The target is an ABM domain-containing protein from bacteria.

Target sequence: MTAGAGPTVICTYRVRRGREREFEALLACHWPALREAGLVTAELSQVYRGADETGKTVFVEIFTWRDAAAVEEAHRRAEVTALWRPMGALCEERLGRPAMEFPHVQRVTPRP

Starting minibinder: QPPPYMTDEQFEEAMRLLQKMYREAKAEKESGKGDEDSYAEEFGEEDFELALRFLRRLYRRSQ

This is the structural model for those sequences.
């Protein structure tokens, strides 16, 4: 199961002004829910709150999917997508950028 | 080692906020005053019930 782990995702959430506390409460449940469903690795997620270049709030959540299939499985799990919808409702598009972004990344090991 | 689960306070706050969001979305839909970017129209009763069921299960397993 750990061999061939899926992509790491850097979730970026552009949270509507005044809705940050609500979003943070839902975000606190997000990774634990994915872990309980067996969709992510055991590596604890990293969560950050910051601001974009215009000073508006952004949350960042980083975790690794169990494997490539887990990504598609999450979209088929009604209880998972039911959590994503209220999370998305608290987010907004900004300057042509989508309310939420989920780029898949790979860890690199820089050489000294 | 098992991941950290929700505390009583986190569970209660998440439940309260989901209920509040559902009420707000329902009220906006009935009034017809939601803006064009409102995601409230996508947050229906089924979504609320599923999210609540999922959070309750998560909370029980964190005991």

All structures and outcomes here were computed by structure prediction, and none was measured in an assay.

The first mutant combined A14G and F43M, and in silico its affinity was on par with that of the starting design. The binder's Ala14, in helix 1, had grazed the target's Ala25 and Cys29, while its loop residue Phe43 had rested on the target's Pro86. The mutant could not be docked with confidence, so the tie said little about either position, and the starting design stayed.

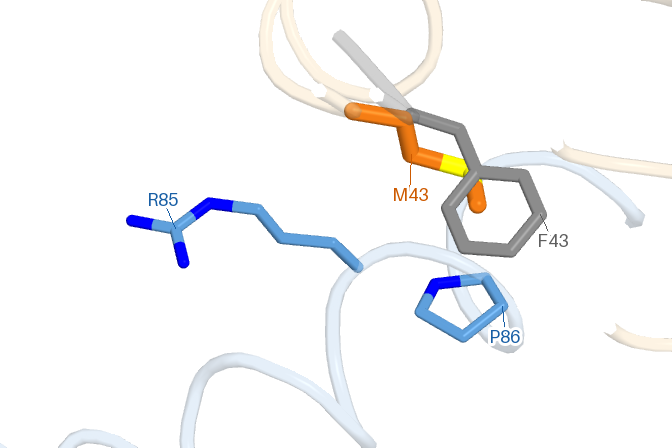
F43M beside the target's Arg85 and Pro86, with the old side chain in gray, the new one in orange and target residues in blue. Throughout, dashed lines are the polar contacts of just the one model drawn; the text follows the consensus of the predictions, so the two can differ.

Next came L50I in helix 2, whose predicted binding also matched the starting design's. Leucine had leaned on the target's Ala82, and isoleucine reached Ala78 and Glu79 as well. Touching more of the surface brought no evident benefit, and Leu50 was retained.

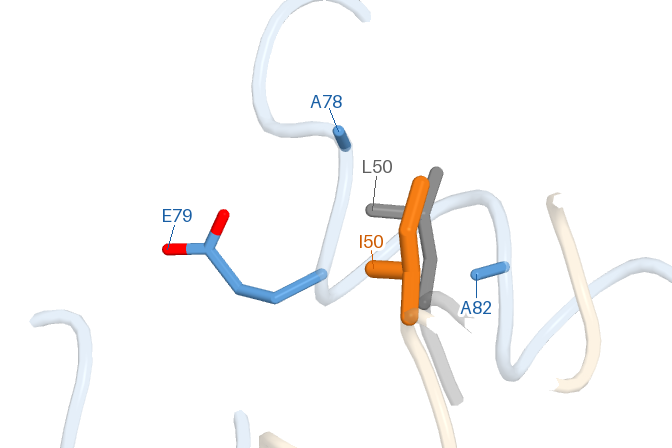
L50I with the target's Ala78, Glu79 and Ala82.

For Y39D, the prediction was an improvement. The binder's loop tyrosine had lain against the target's Ala89, whereas aspartate made no lasting contact, so the contacts did not explain the gain. A small, charged residue may simply have suited this loop better. This became the best design so far.

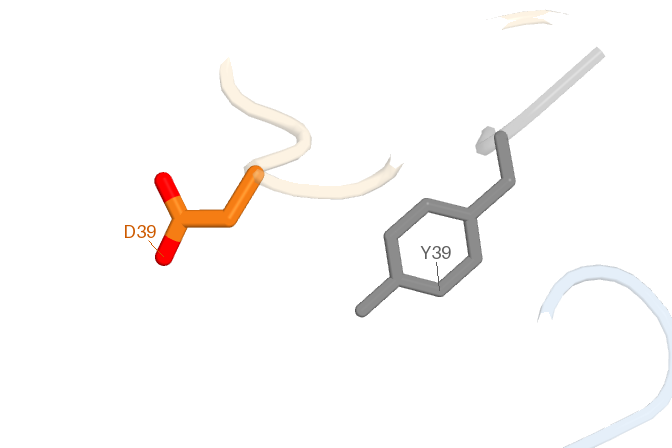
Y39D, with the old binder laid onto the new pose and no target residue near enough to draw.

Swapping in Y5F, E24L and E41R left a much weaker predicted binder, with no reliable docked structure. Tyr5, near the binder's N-terminus, had covered the target's Pro32 and Arg35, Glu24 in helix 1 had brushed the target's Arg19, and Glu41 in the loop had no regular partner. Removing two acids and adding an arginine may have been a poor match for an arginine-rich site, but no single substitution could be blamed, and all were dropped.

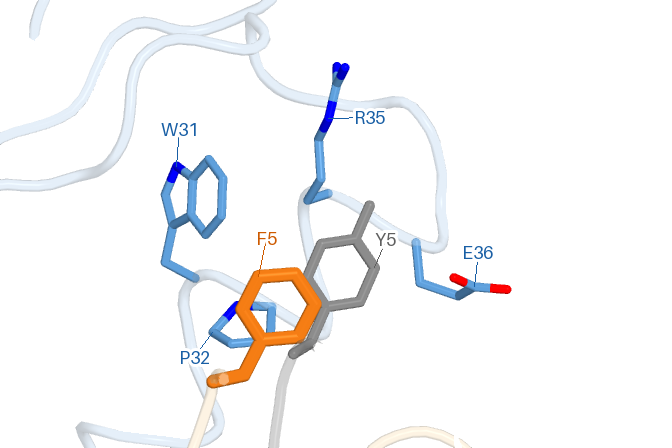
Y5F with the target's Trp31, Pro32, Arg35 and Glu36.

The E13N and L58R pair badly hurt predicted binding and gave no trustworthy pose. Glu13 in helix 1 had formed a salt bridge with the target's Arg21 and touched Ala25, while Leu58 in helix 2 had sat against the target's Pro32, Ala33 and Glu36. Either losing the acid or putting a long, charged side chain on a partly nonpolar patch could have been responsible. Neither was kept.

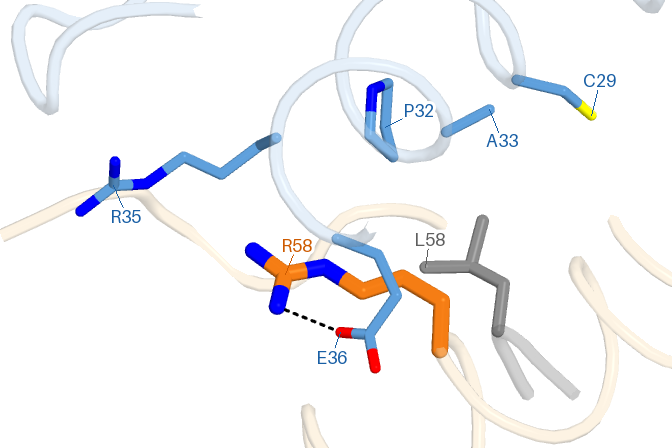
L58R with the target's Cys29, Pro32, Ala33, Arg35 and Glu36.

With A14V, D37N and E42A, the binder was predicted to hold the target far more firmly. Valine made proper contact with the target's Ala25, which alanine had only skimmed. In the binder's loop, Asn37 stayed clear of the target, as aspartate had, and Ala42 just reached the target's Arg85. Elsewhere, the binder's Phe54 picked up the target's Ala37 and Leu83, although some contacts went, including the salt bridge from Glu13. Snugger nonpolar packing was a plausible cause, but the credit belonged to the set, and all three were carried forward.

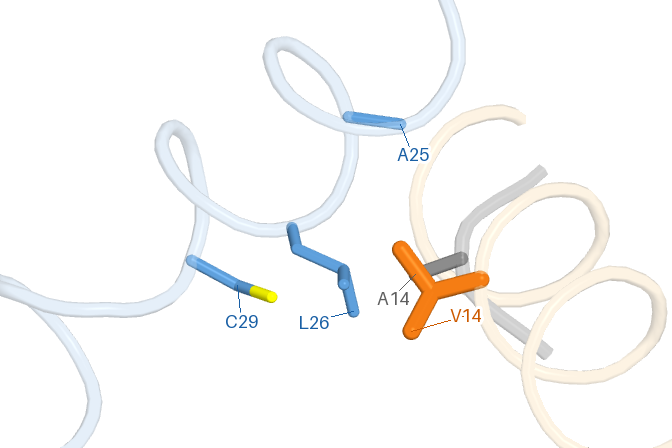
A14V with the target's Ala25, Leu26 and Cys29.

The modelled affinity of the E24I and F54I mutant fell far below that of the best design so far, and its placement was uncertain. Glu24 had been paired with the target's Arg19, and the ring of Phe54 in helix 2 had spanned the target's Ala33, Ala37, Glu79, Val80 and Leu83. Isoleucine could not supply the charge of the former and probably lacked the reach of the latter. Their shares of the loss were unknown, and both were discarded.

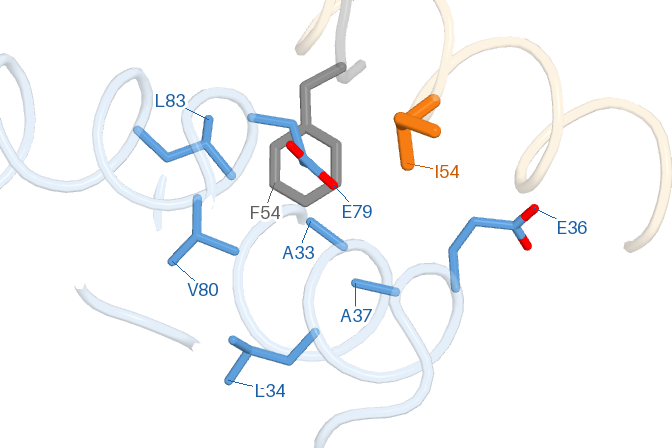
F54I among the target's Ala33, Leu34, Glu36, Ala37, Glu79, Val80 and Leu83.

The next mutant carried E13D and D47W, and its computed binding was much weaker. Asp13 formed a salt bridge with the target's Arg21, where glutamate had been resting on Ala25. In helix 2, tryptophan gave up the salt bridge from Asp47 to the target's Arg85, but lay along Ala82, Arg85 and Pro86 and hydrogen-bonded to the backbone of Ala82. Meanwhile the binder's Lys20 and Glu24 lost their salt bridges to the target's Glu22 and Arg19. The bulky ring may have unsettled the wider fit, though it was not tested alone. The pair was set aside.

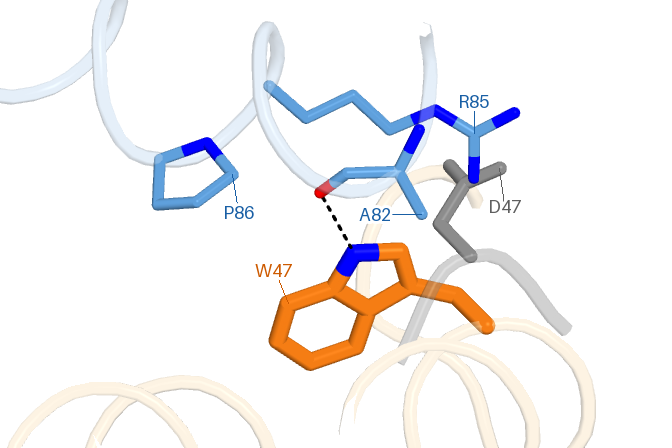
D47W with the target's Ala82, Arg85 and Pro86.

L17V with M21I, both in helix 1, came out as a predicted improvement. Their partners on the target did not change: Glu22 and Leu26 for position 17, Pro86 and Leu90 for position 21. However, the binder's Val14 moved from the target's Ala25 to Leu26, and the binder's Leu18 regained contact with that same leucine. The compact, beta-branched side chains may have let the helix settle closer to this hydrophobic patch. Both joined the best design so far.

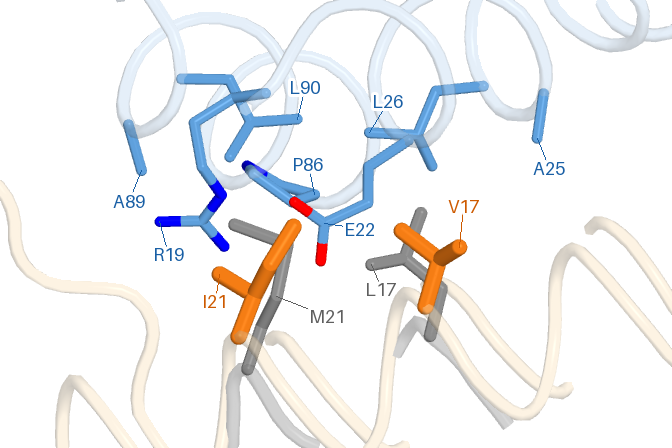
M21I and L17V with the target's Arg19, Glu22, Ala25, Leu26, Pro86, Ala89 and Leu90.

Introducing R16A, Q19K and R61K gave an about equally good binder in the prediction. Positions 16 and 19 in helix 1 had no persistent target contact before or after. In helix 2, Lys61 preserved arginine's packing and salt bridge with the target's Glu36, as one might expect from another long, positive side chain. None was adopted.

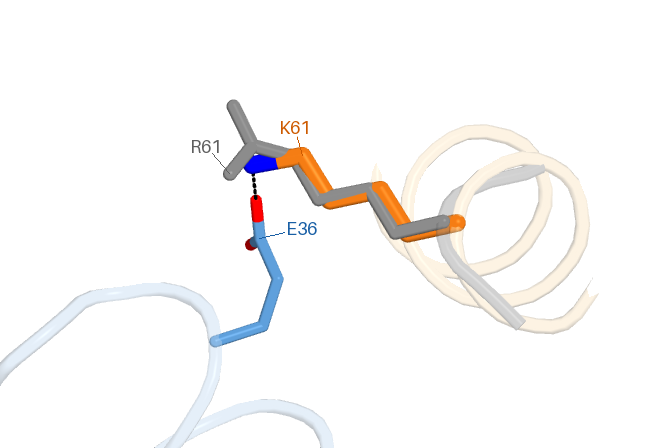
R61K with the target's Glu36.

Combining K20N with R61K was neutral for predicted binding. Lys20 in helix 1 had formed a salt bridge with the target's Glu22, but also sat near the like charge of the target's Arg19. Asparagine hydrogen-bonded to Glu22 instead, so losing an attraction and a repulsion may have roughly cancelled out. Lys61 again paired with the target's Glu36, and the best design so far was unchanged.

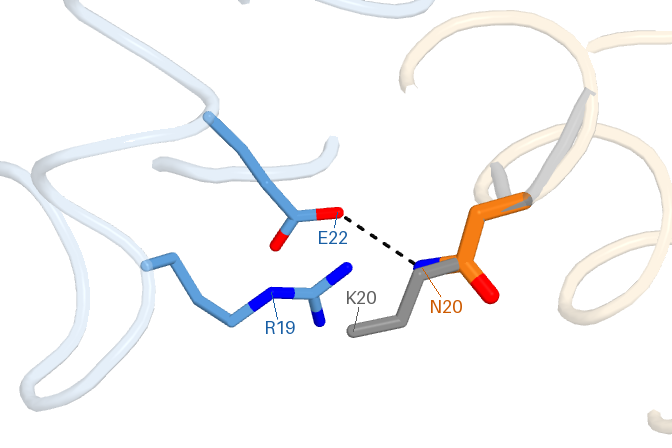
K20N with the target's Arg19 and Glu22.

With Q10L, the binder held the target about as firmly in the model. Glutamine in helix 1 had only grazed the target's Ala28, while leucine settled onto both Ala25 and Ala28. Other contacts were reshuffled, with the binder's Val14 leaving the target's Leu26 and its Leu55 leaving Leu83, which may have offset the new packing. Gln10 stayed.

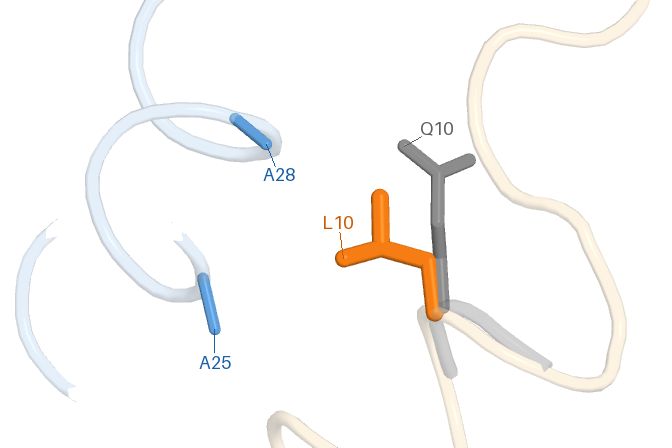
Q10L with the target's Ala25 and Ala28.

In silico, the A40L, E41A and D47E mutant improved on the affinity of the best design so far. Leu40 gave the binder's loop a nonpolar contact with the target's Ala89 that alanine had lacked. Glu41 and Asp47 had both formed salt bridges with the target's Arg85; Ala41 lost touch with the target, and Glu47 kept only the contact with Ala82. The binder's Asp39 took over the pairing with Arg85, so the loop apparently gained packing while still balancing that charge. All three were carried forward, their separate effects unresolved.

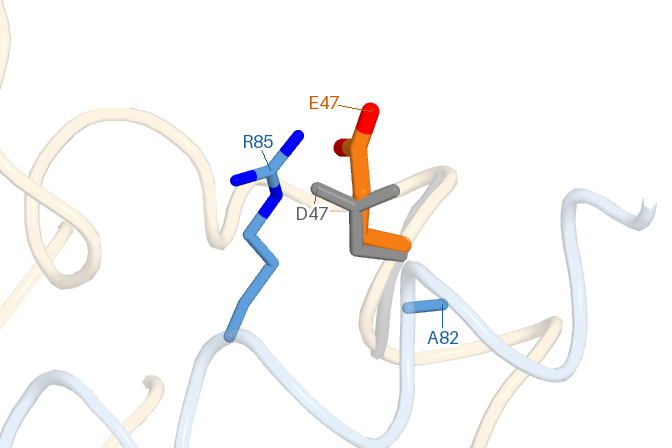
D47E with the target's Ala82 and Arg85.

R61K was then assessed alone, and its predicted binding was level with the best design so far. Lysine still lay against the target's Glu36, but this time without arginine's salt bridge. That particular ion pair therefore seemed dispensable, and Arg61 remained.

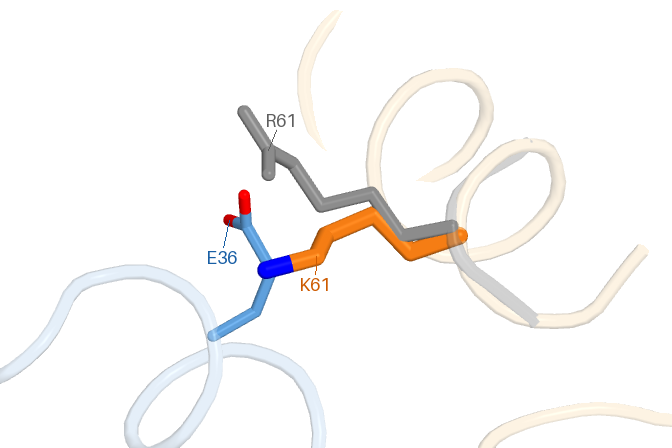
R61K next to the target's Glu36.

For E24N with L40Q, the prediction was a large setback, with no dependable pose. Asparagine removed the charge that had paired with the target's Arg19, and glutamine put a polar group where leucine had covered the target's Ala89. Leucine, isoleucine and asparagine at position 24 had now all appeared in much poorer mutants. That suggested the acid mattered, although it was never replaced on its own. Both substitutions were rejected.

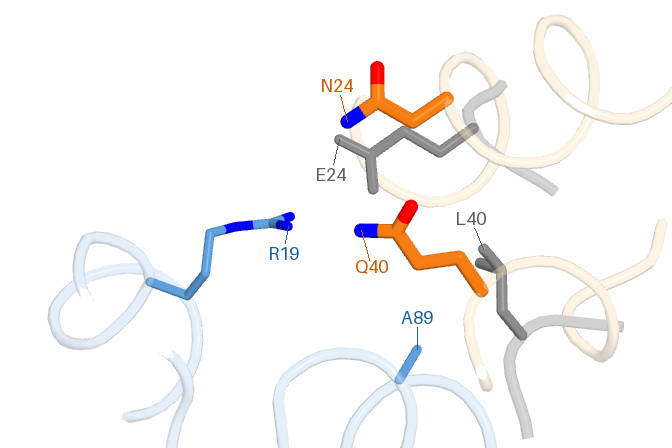
L40Q and E24N with the target's Arg19 and Ala89.

Swapping in D8K and R61K left predicted affinity about where it was. Position 8 in helix 1 stayed off the target with either charge, which probably explained why the reversal was tolerated. Lys61 kept the salt bridge to the target's Glu36, and the binder's Pro4 replaced Tyr5 against the target's Pro32. Neither substitution was retained.

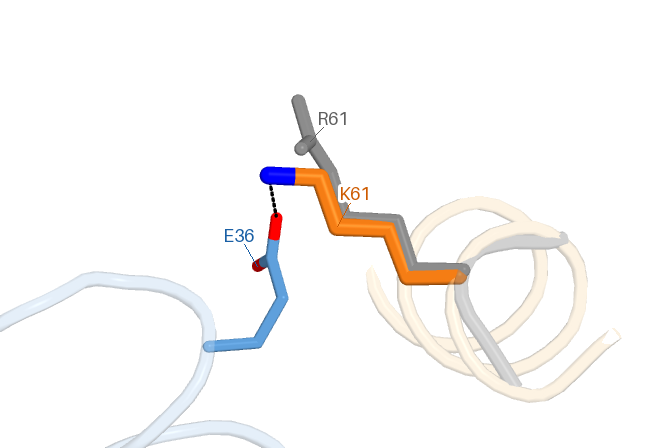
R61K alongside the target's Glu36.

The combination of P3L, Q10L and D35K was neutral for computed binding. Binder positions 3 and 35, both in loops, had no stable target partner before or after. Leu10 again covered the target's Ala25 and Ala28, and again the binder's Val14 and Leu55 lost the target's Leu26 and Leu83, consistent with the earlier trade-off. The design did not change.

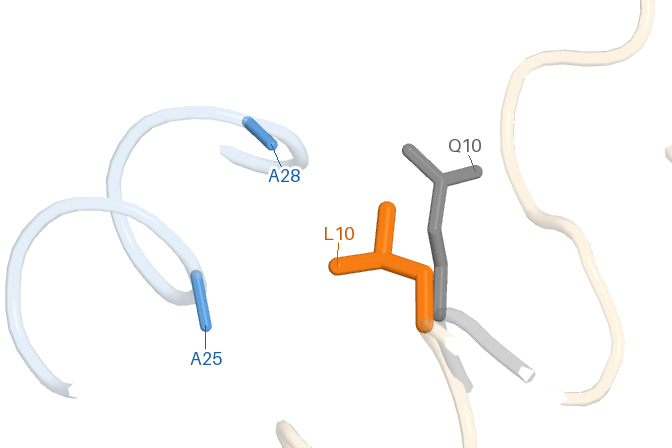
Q10L beside the target's Ala25 and Ala28.

With I21L, the binder was predicted to hold the target far less firmly, and no convincing pose emerged. Isoleucine had fitted against the target's Pro86 and Leu90. Leucine is the same size and similarly hydrophobic but branches one carbon farther out, so shape was the likely problem. Unbranched methionine had made the same contacts in earlier designs, so beta-branching was not an absolute requirement. Ile21 was kept.

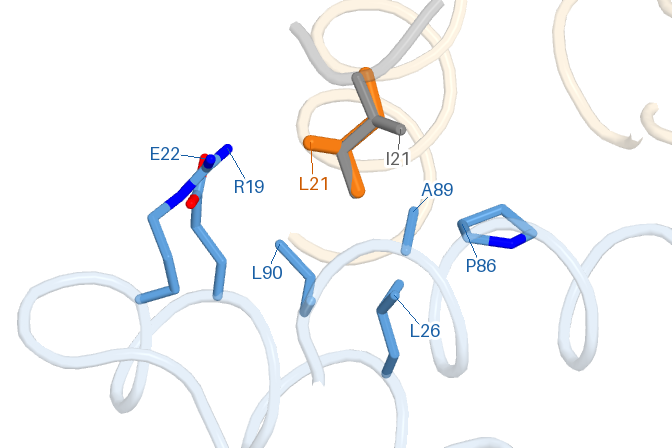
I21L among the target's Arg19, Glu22, Leu26, Pro86, Ala89 and Leu90.

The Q19K mutant's modelled affinity dropped sharply relative to the best design so far. Neither glutamine nor lysine made steady contact with the target, yet the binder shifted. Its Glu13, Val14 and Lys20 lost their packing on the target's Ala25, Leu26 and Glu22, respectively, while new contacts formed, such as the binder's Phe11 with the target's Cys29. Local contacts did not explain this. Q19K had been tolerated alongside R16A and R61K in an earlier design, so its effect seemed to depend on context. It was not kept.

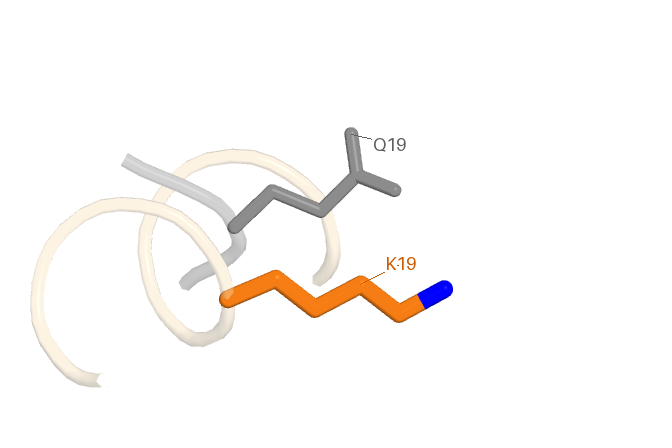
Q19K, with no target residue close enough to be drawn.

The best design overall carried A14V, L17V, M21I, D37N, Y39D, A40L, E41A, E42A and D47E. It had a confidently modelled interface and was predicted to bind far better than the starting design.

Final sequence: QPPPYMTDEQFEEVMRVLQKIYREAKAEKESGKGDENSDLAAFGEEEFELALRFLRRLYRRSQ

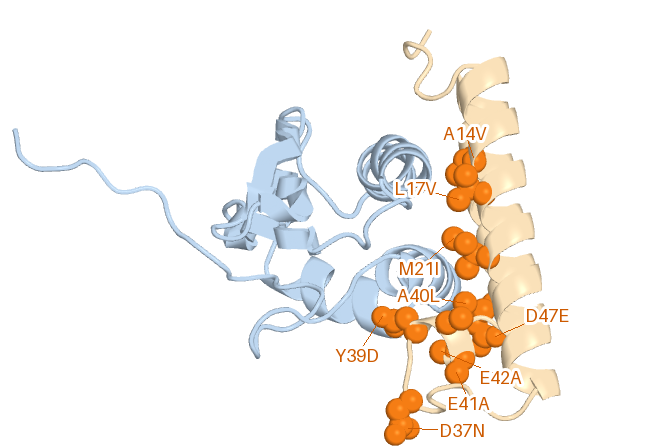
The final complex, with the target in pale blue, the binder in pale orange and side chains that differ from the start as orange spheres.

For this target, the predictions favored closely fitted nonpolar side chains with complementary charges around them. In the binder's helix 1, that meant Val14, Val17 and Leu18 around the target's Leu26, and Ile21 on the target's Pro86 and Leu90. In helix 2, it meant the broad ring of Phe54 between the target's Ala33 and Leu83, with Leu58 on the target's Pro32 and Ala33. The favored loop placed Leu40 on the target's Ala89 and Phe43 on Pro86. Acids at binder positions 24 and 39 met the target's Arg19 and Arg85, while position 61 accepted either arginine or lysine opposite the target's Glu36.

The clearest things to avoid were leucine at binder position 21 and, in the final background, lysine at 19. The predictions also disfavored mutants that removed the acid at 24, replaced Glu13, shrank Phe54, put arginine at 58 or tryptophan at 47, or put glutamine at 40, although each of these came with other substitutions. Extra contacts at positions 10 and 50 brought no predicted gain.